The target was the single-strand binding family protein of Mycoplasma feriruminatoris.

Target sequence: MNSITLIGQIQGNARLIDTSKDKTINFYEFILKVPRENHIKGEQEYDYFVIKHMINVLQEKFNLYDKTTIVVQGTIESHLFDDNIRSAEYDVWVEKIIYLTTRKTTQ

Starting minibinder sequence: SIKESALRYFKGLIRAQQAAEEEDDPEDREFKKKMNVERFLRAWDKATPEIREAALELLDEYAAEYPNGVKAFREALAAKQ

Predicted structure:
């Protein structure tokens, strides 16, 4: 079991990157800009997370707009690139989004 | 398999890079494009020769459908030399 929680601001509107074969699910990707904590000195630093979300075209409102502050609750999926597991890349998949700022209704 | 998972990751990057070209705001566009190139190069650096060869075949396969995404990654690989 894995779980990840991120709180930050969307940077750039979410973009459609794929659609399921039966066209019932859209796959979106966006960047979540998350402030780093415990910065000793200097300007605020940020972590930028690429977030993937599957949205059922009939049921879910699309509210993933630039500068929206959200909580992402989800999971990570690892990808290995050799038989040696010394390093991997990760996808972050949304299970739930909690909106912390209210924007105009878009649906 | 490890190879199948790696290729799904590369395929996703090709699509994401193509989508990034469609960003209206030039600052967001360039940021996303740079991030995707960095993601591609990190995965490439970790990959075995077999997976790298398969990734090159993916670039060839998707060149017509995702020309800007494929071009960006080909240029990034050429620049590493």
């Amino acid at each position: 079991m894995n779980s990840i929680t991120l709180i930050g601001q969307i940077q750039g509107n979410a973009r459609l990157i794929d659609t399921s074969k039966d066209k019932t699910i859209n796959f979106y990707e966006f960047i979540l800009k998350v402030p780093r904590e415990n910065h000793i000195k200097g300007e605020q630093e940020y972590d930028y997370f690429v977030i993937k979300h599957m949205i059922n075209v009939l049921q879910e409102k699309f509210n993933l707009y630039d500068k929206t502050t959200i909580v992402v609750q989800g999971t990570i999926e690892s990808h290995l690139f050799d038989d040696n597991i010394r390093s991997a890349e990760y996808d972050v998949w949304v299970e739930k989004i909690i909106y912390l700022t209210t924007r105009k209704t878009t649906q | 398999s490890i190879k199948e998972s790696a290729l799904r990751y590369f395929k996703g990057l090709i699509r994401a890079q193509q989508a990034a070209e469609e960003e209206d705001d030039p600052e967001d566009r360039e940021f996303k494009k740079k991030m995707n190139v960095e993601r591609f190069l990190r995965a490439w650096d970790k990959a075995t020769p077999e997976i790298r060869e398969a990734a090159l075949e993916l670039l060839d396969e998707y060149a017509a459908e995702y020309p800007n995404g494929v071009k960006a990654f080909r240029e990034a690989l050429a620049a590493k030399q």

All structures and binding effects described here were predicted by computation; none were measured.

The first variant combined E22L, R39K and A64K, and the calculation disfavored it against the starting design, which remained the baseline. In binder helix 2, Arg39 had formed a salt bridge with target Glu29 and packed against target Val50; the shorter lysine only grazed Val50. Binder Leu22 gained a backbone hydrogen bond to target Arg15, and position 64 made no steady contact either way. The lost bridge was a plausible cause, although it was not isolated.

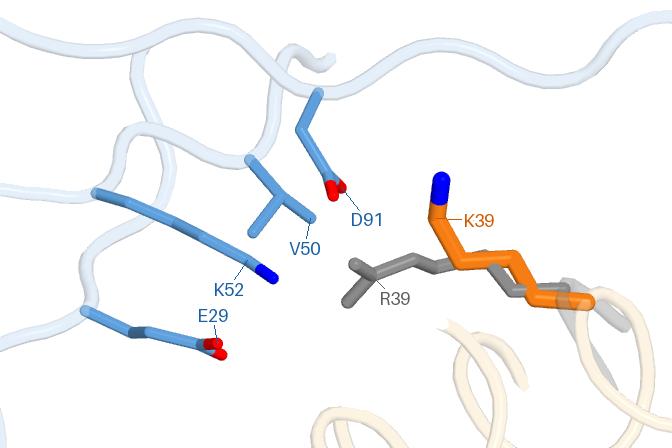
R39K is shown with the old side chain gray, the new one orange, and target Glu29, Val50, Lys52 and Asp91 blue. Dashes in these pictures mark polar contacts in a single prediction; the text follows the consensus of the predictions, so the two can differ.

I2N, near the start of helix 1, was superior by the score and became the baseline. Isoleucine had rested against target Leu80, Phe81 and Asp82, whereas asparagine kept only Leu80. Elsewhere, binder Arg42 gained packing against target Glu89. A polar residue may have suited this aspartate-bearing target loop, but the contacts did not clearly explain the gain.

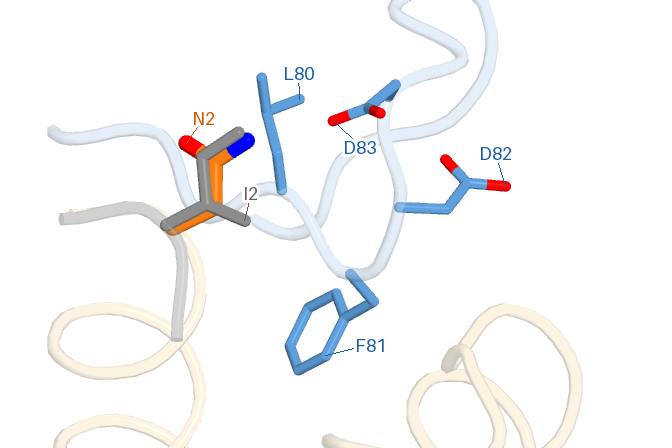
I2N is shown beside target Leu80, Phe81, Asp82 and Asp83.

Pairing R15I with E23R gave an inferior score. Binder Ile15 packed against target Ile17 and Asp18 but could not keep arginine's salt bridge to Asp18. At binder loop position 23, a salt bridge with target Arg15 gave way to two neighboring positive charges, and binder Arg39 also lost its bridge to target Glu29. These electrostatic costs probably outweighed a new hydrogen bond from Arg23 to the backbone of target Asn13.

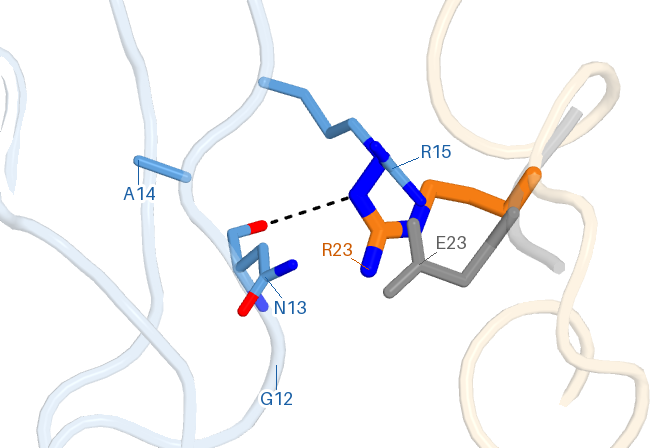
E23R appears with target Gly12, Asn13, Ala14 and Arg15.

The helix 1 edits N2S, A6S and A16M were together strongly disfavored. In the baseline, binder Asn2 lay against target Leu80, Ala6 against target Phe81, and Ala16 just reached target Ile17 and Glu29. The variant could not be placed reliably on the target, so any cost of polarity at position 6 or bulk at position 16 remained conjecture.

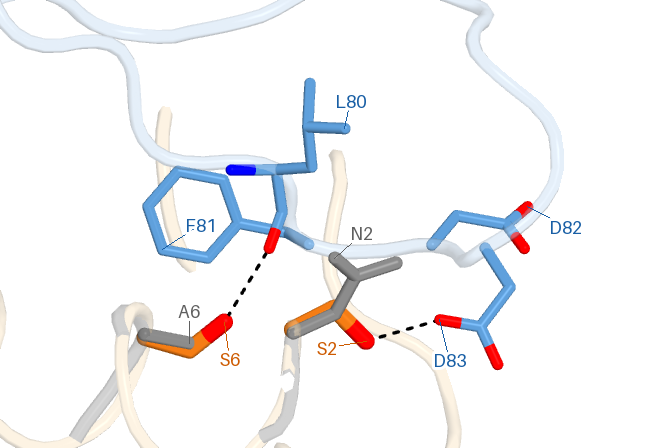
N2S and A6S are shown along the target loop from Leu80 to Asp83.

A variant carrying A6T, R39A and A47G was far inferior by the score. Binder Ala6 and Ala47 had both touched target Phe81, and Arg39 had paired with target Glu29. No dependable binding arrangement emerged. Reshaping the surroundings of the aromatic ring while deleting a charge pair may have disturbed too much at once.

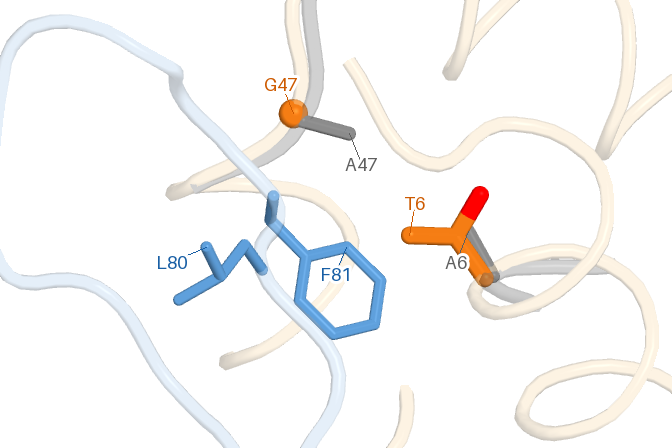
A6T and A47G appear near target Leu80 and Phe81.

The calculation disfavored K46R, a single edit in helix 2. Like lysine, arginine packed against target Ser87, hydrogen-bonded to the backbone of target Ala88 and formed a salt bridge with target Glu89. Only the hydrogen bond to Ser87 disappeared. Because the charge was unchanged, lysine's compact amino group presumably fitted these partners better than the broad, flat guanidinium group.

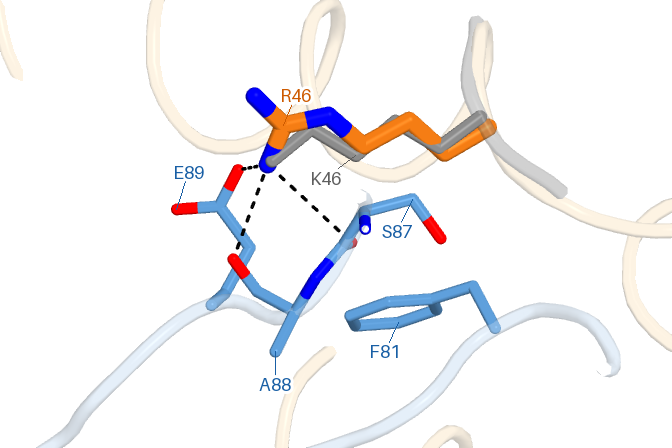
K46R is shown with target Phe81, Ser87, Ala88 and Glu89.

Together, N2H, F10Y and F31I scored far below the baseline. Binder Asn2 had contacted target Leu80, Phe10 had met target Phe81, and Phe31 had lain against target Gln11, Ile31 and Tyr48. Without a trustworthy model of the new complex, the loss could not be traced to any one site.

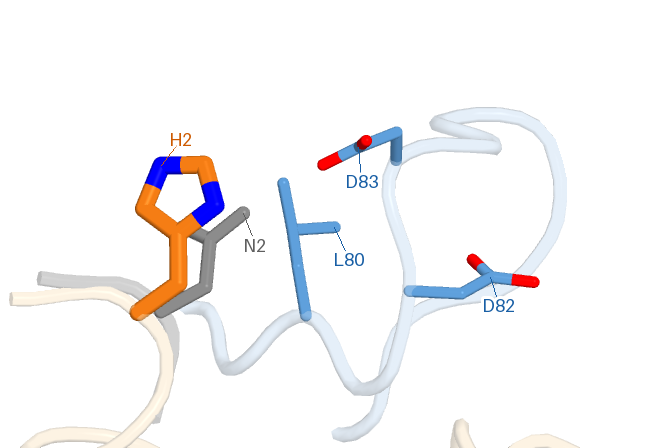
N2H is overlaid on the earlier design's pose, near target Leu80, Asp82 and Asp83.

Y9V, R15H and E23A made a variant that the calculation heavily disfavored. Binder Tyr9 had spanned target His79, Phe81, Glu89 and Asp91, while binder Arg15 and Glu23 had formed salt bridges with target Asp18 and Arg15, respectively. The variant's placement was uncertain, but valine was unlikely to cover as much surface as tyrosine, and alanine could form no charge pair.

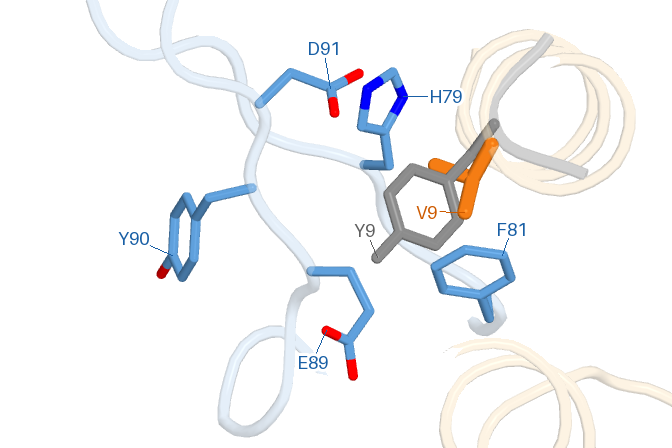
Y9V is laid onto the earlier design's pose, among target His79, Phe81, Glu89 and Asp91.

The combination of F31Q and R42A in helix 2 was inferior by the score. Binder Gln31 traded packing against target Gln11, Ile31 and Tyr48 for a hydrogen bond to Gln11. Binder Ala42 scarcely reached target Glu89, with which arginine had both packed and formed a salt bridge. Either loss might have outweighed the packing gained between binder Met35 and target Val50.

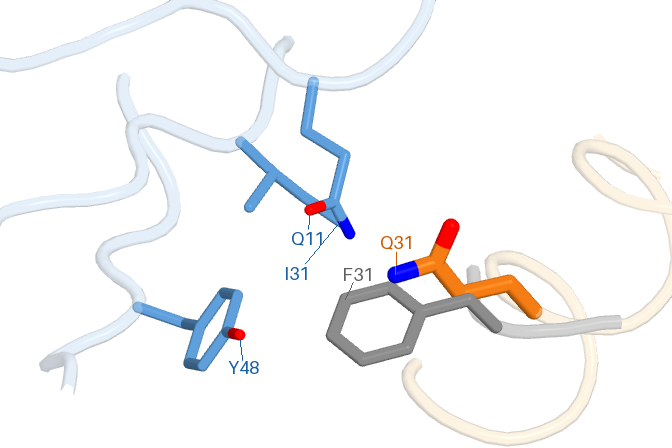
F31Q appears beside target Gln11, Ile31 and Tyr48.

On its own, S5L in helix 1 was strongly disfavored. Binder Ser5 had hydrogen-bonded to target His79 through both backbone and side-chain contacts, and with leucine no reliable complex was predicted. Leucine lacks the hydroxyl group and needs more room, so this close approach to a target strand probably depended on a small, polar residue.

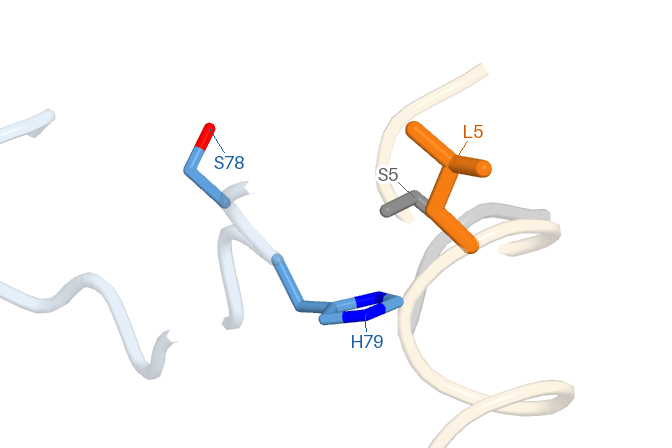
S5L is shown next to target Ser78 and His79.

With S5E, F31R and R42K, the score was again far inferior. The original residues had supplied hydrogen bonds to target His79, packing around target Ile31 and a salt bridge to target Glu89, respectively. The new contacts could not be established. The result fitted a need for a small residue at position 5, although the other edits might have contributed.

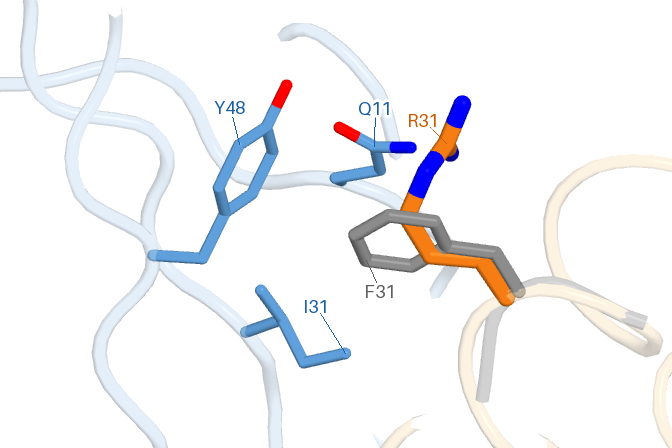
F31R is superimposed on the earlier design's pose, with target Gln11, Ile31 and Tyr48.

The calculation favored R15N with A16S, and both helix 1 edits joined I2N in the baseline. Binder Asn15 replaced the salt bridge to target Asp18 with a hydrogen bond and packed against target Ile17 as well as Asp18. Binder Ser16 hydrogen-bonded to target Glu29, which alanine had only brushed. Meanwhile, binder Lys11 took up a salt bridge with Asp18, and binder Met35 gained packing against target Val50. Short polar side chains seemed to suit these acidic strand residues, but neither edit was tested alone.

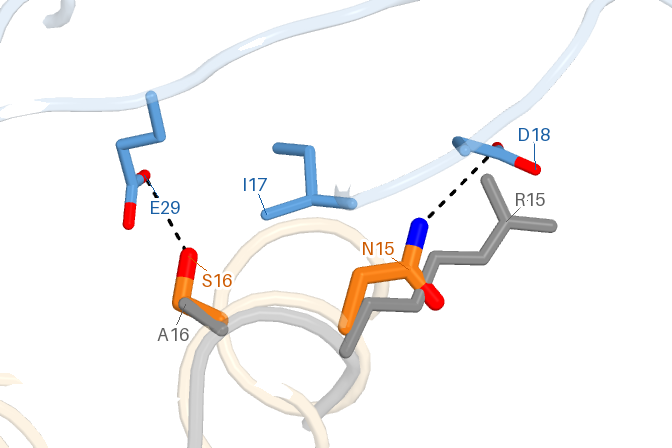
R15N and A16S are shown with target Ile17, Asp18 and Glu29.

F31L, K32F and T48S together proved superior by the score and were all carried forward. Binder Leu31 gave up phenylalanine's packing against target Ile31 and Tyr48 and only skimmed target Gln11. Binder Phe32 lost lysine's hydrogen bond to the backbone of target Asn13, but kept the Ile31 contact and spread onto target Gly12 and Arg15. In the binder loop, Ser48 preserved threonine's backbone hydrogen bond with target Phe81 and its packing against target Asp82. Broader coverage at position 32 may have driven the gain, even though binder Lys11 and Glu23 lost their salt bridges and binder Arg39 came near the like-charged target Lys52.

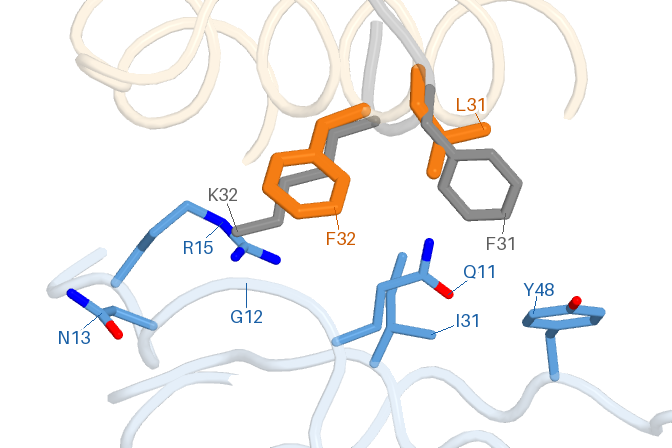
K32F and F31L appear with target Gln11, Gly12, Asn13, Arg15, Ile31 and Tyr48.

Against this baseline, Y9S was disfavored. Serine in helix 1 still touched target His79 and Phe81 but no longer reached target Glu89 or Asp91, and binder Arg8 lost its salt bridge with target Glu77. The tyrosine ring apparently helped by reaching across both target strands.

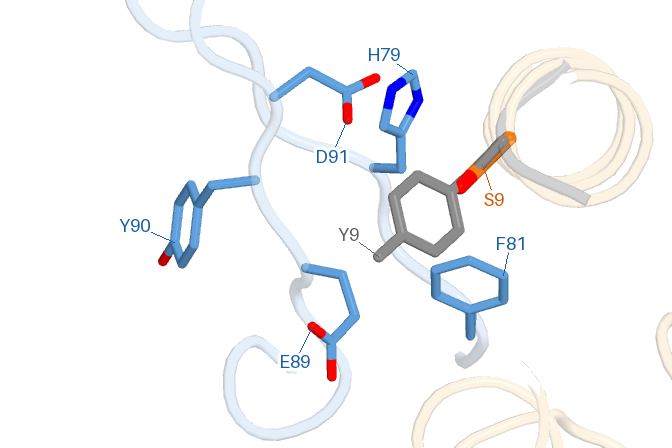
Y9S is shown among target His79, Phe81, Glu89 and Asp91.

The neighboring edit F10Q gave an inferior score. Both side chains packed against target Phe81, so no lost contact accounted for the difference. An aromatic ring was probably a better partner for that nonpolar surface than a polar amide, which is costly to remove from water.

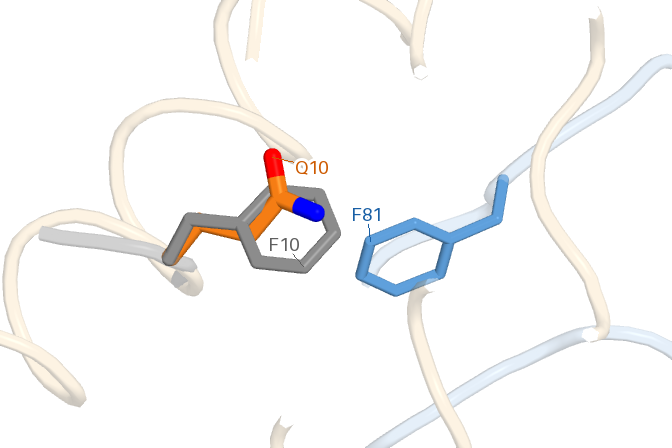
F10Q appears beside target Phe81.

A47W, in the loop after helix 2, was strongly disfavored by the calculation. Tryptophan packed against target Phe81, which alanine had touched only lightly in this baseline. Binder Lys46 also gained contact with that ring, and binder Asn2 hydrogen-bonded to the backbone of target Asp82. However, binder Phe10 lost Phe81, and binder Ser48 lost both its backbone hydrogen bond to Phe81 and its packing against Asp82. The bulky indole seemed to displace interactions worth more than those it added.

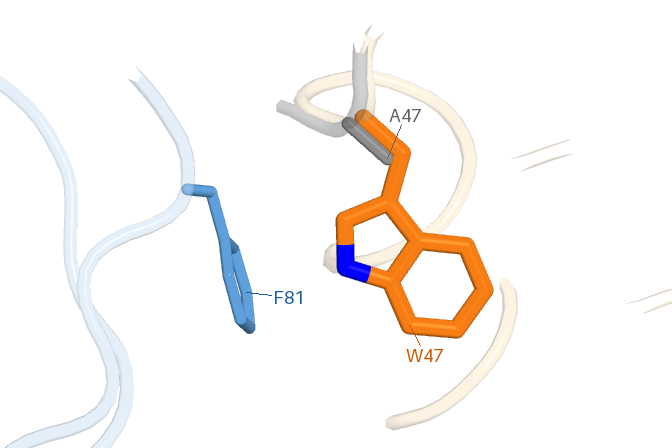
A47W is shown with target Phe81.

The best design overall carried I2N, R15N, A16S, F31L, K32F and T48S. It was far superior to the start by the score, and its interface was predicted with confidence.

Final sequence: SNKESALRYFKGLINSQQAAEEEDDPEDRELFKKMNVERFLRAWDKASPEIREAALELLDEYAAEYPNGVKAFREALAAKQ

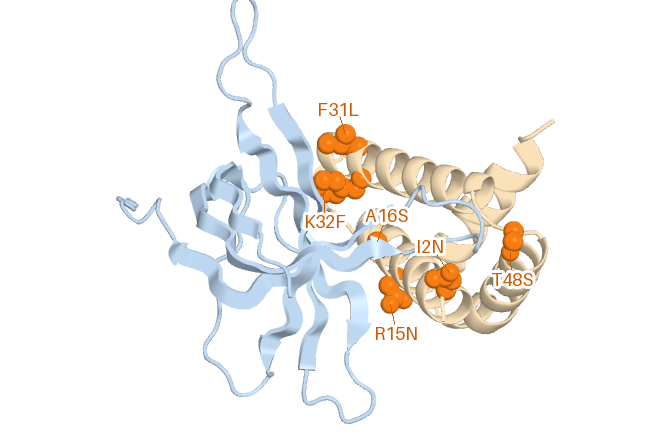
The final complex is shown with the target pale blue, the binder pale orange, and side chains that differ from the start as orange spheres.

The predictions favored a binder that surrounded target Phe81 with nonpolar side chains: Ala6, Tyr9, Phe10, Ala43 and Ile51, alongside a backbone hydrogen bond from position 48. Single edits supported aromatic rings at binder positions 9 and 10, a small hydrogen-bonding serine at 5, lysine over arginine at 46, a small residue at 47, and asparagine over isoleucine at 2. In the final model, Asn2 also hydrogen-bonded to target Asp83.

Less directly, combined edits suggested a preference for short polar residues at binder positions 15 and 16, facing target Asp18 and Glu29, and for an aromatic ring at 31 or 32 over target Ile31. The best model also retained salt bridges from binder Arg8, Arg39 and Arg42 to target Glu77, Glu29 and Glu89. The predictions argued against bulk at positions 5 and 47, against removing the rings at 9 and 10, and, more tentatively, against replacing Arg39 or Arg42 or putting a positive charge at position 23 beside target Arg15.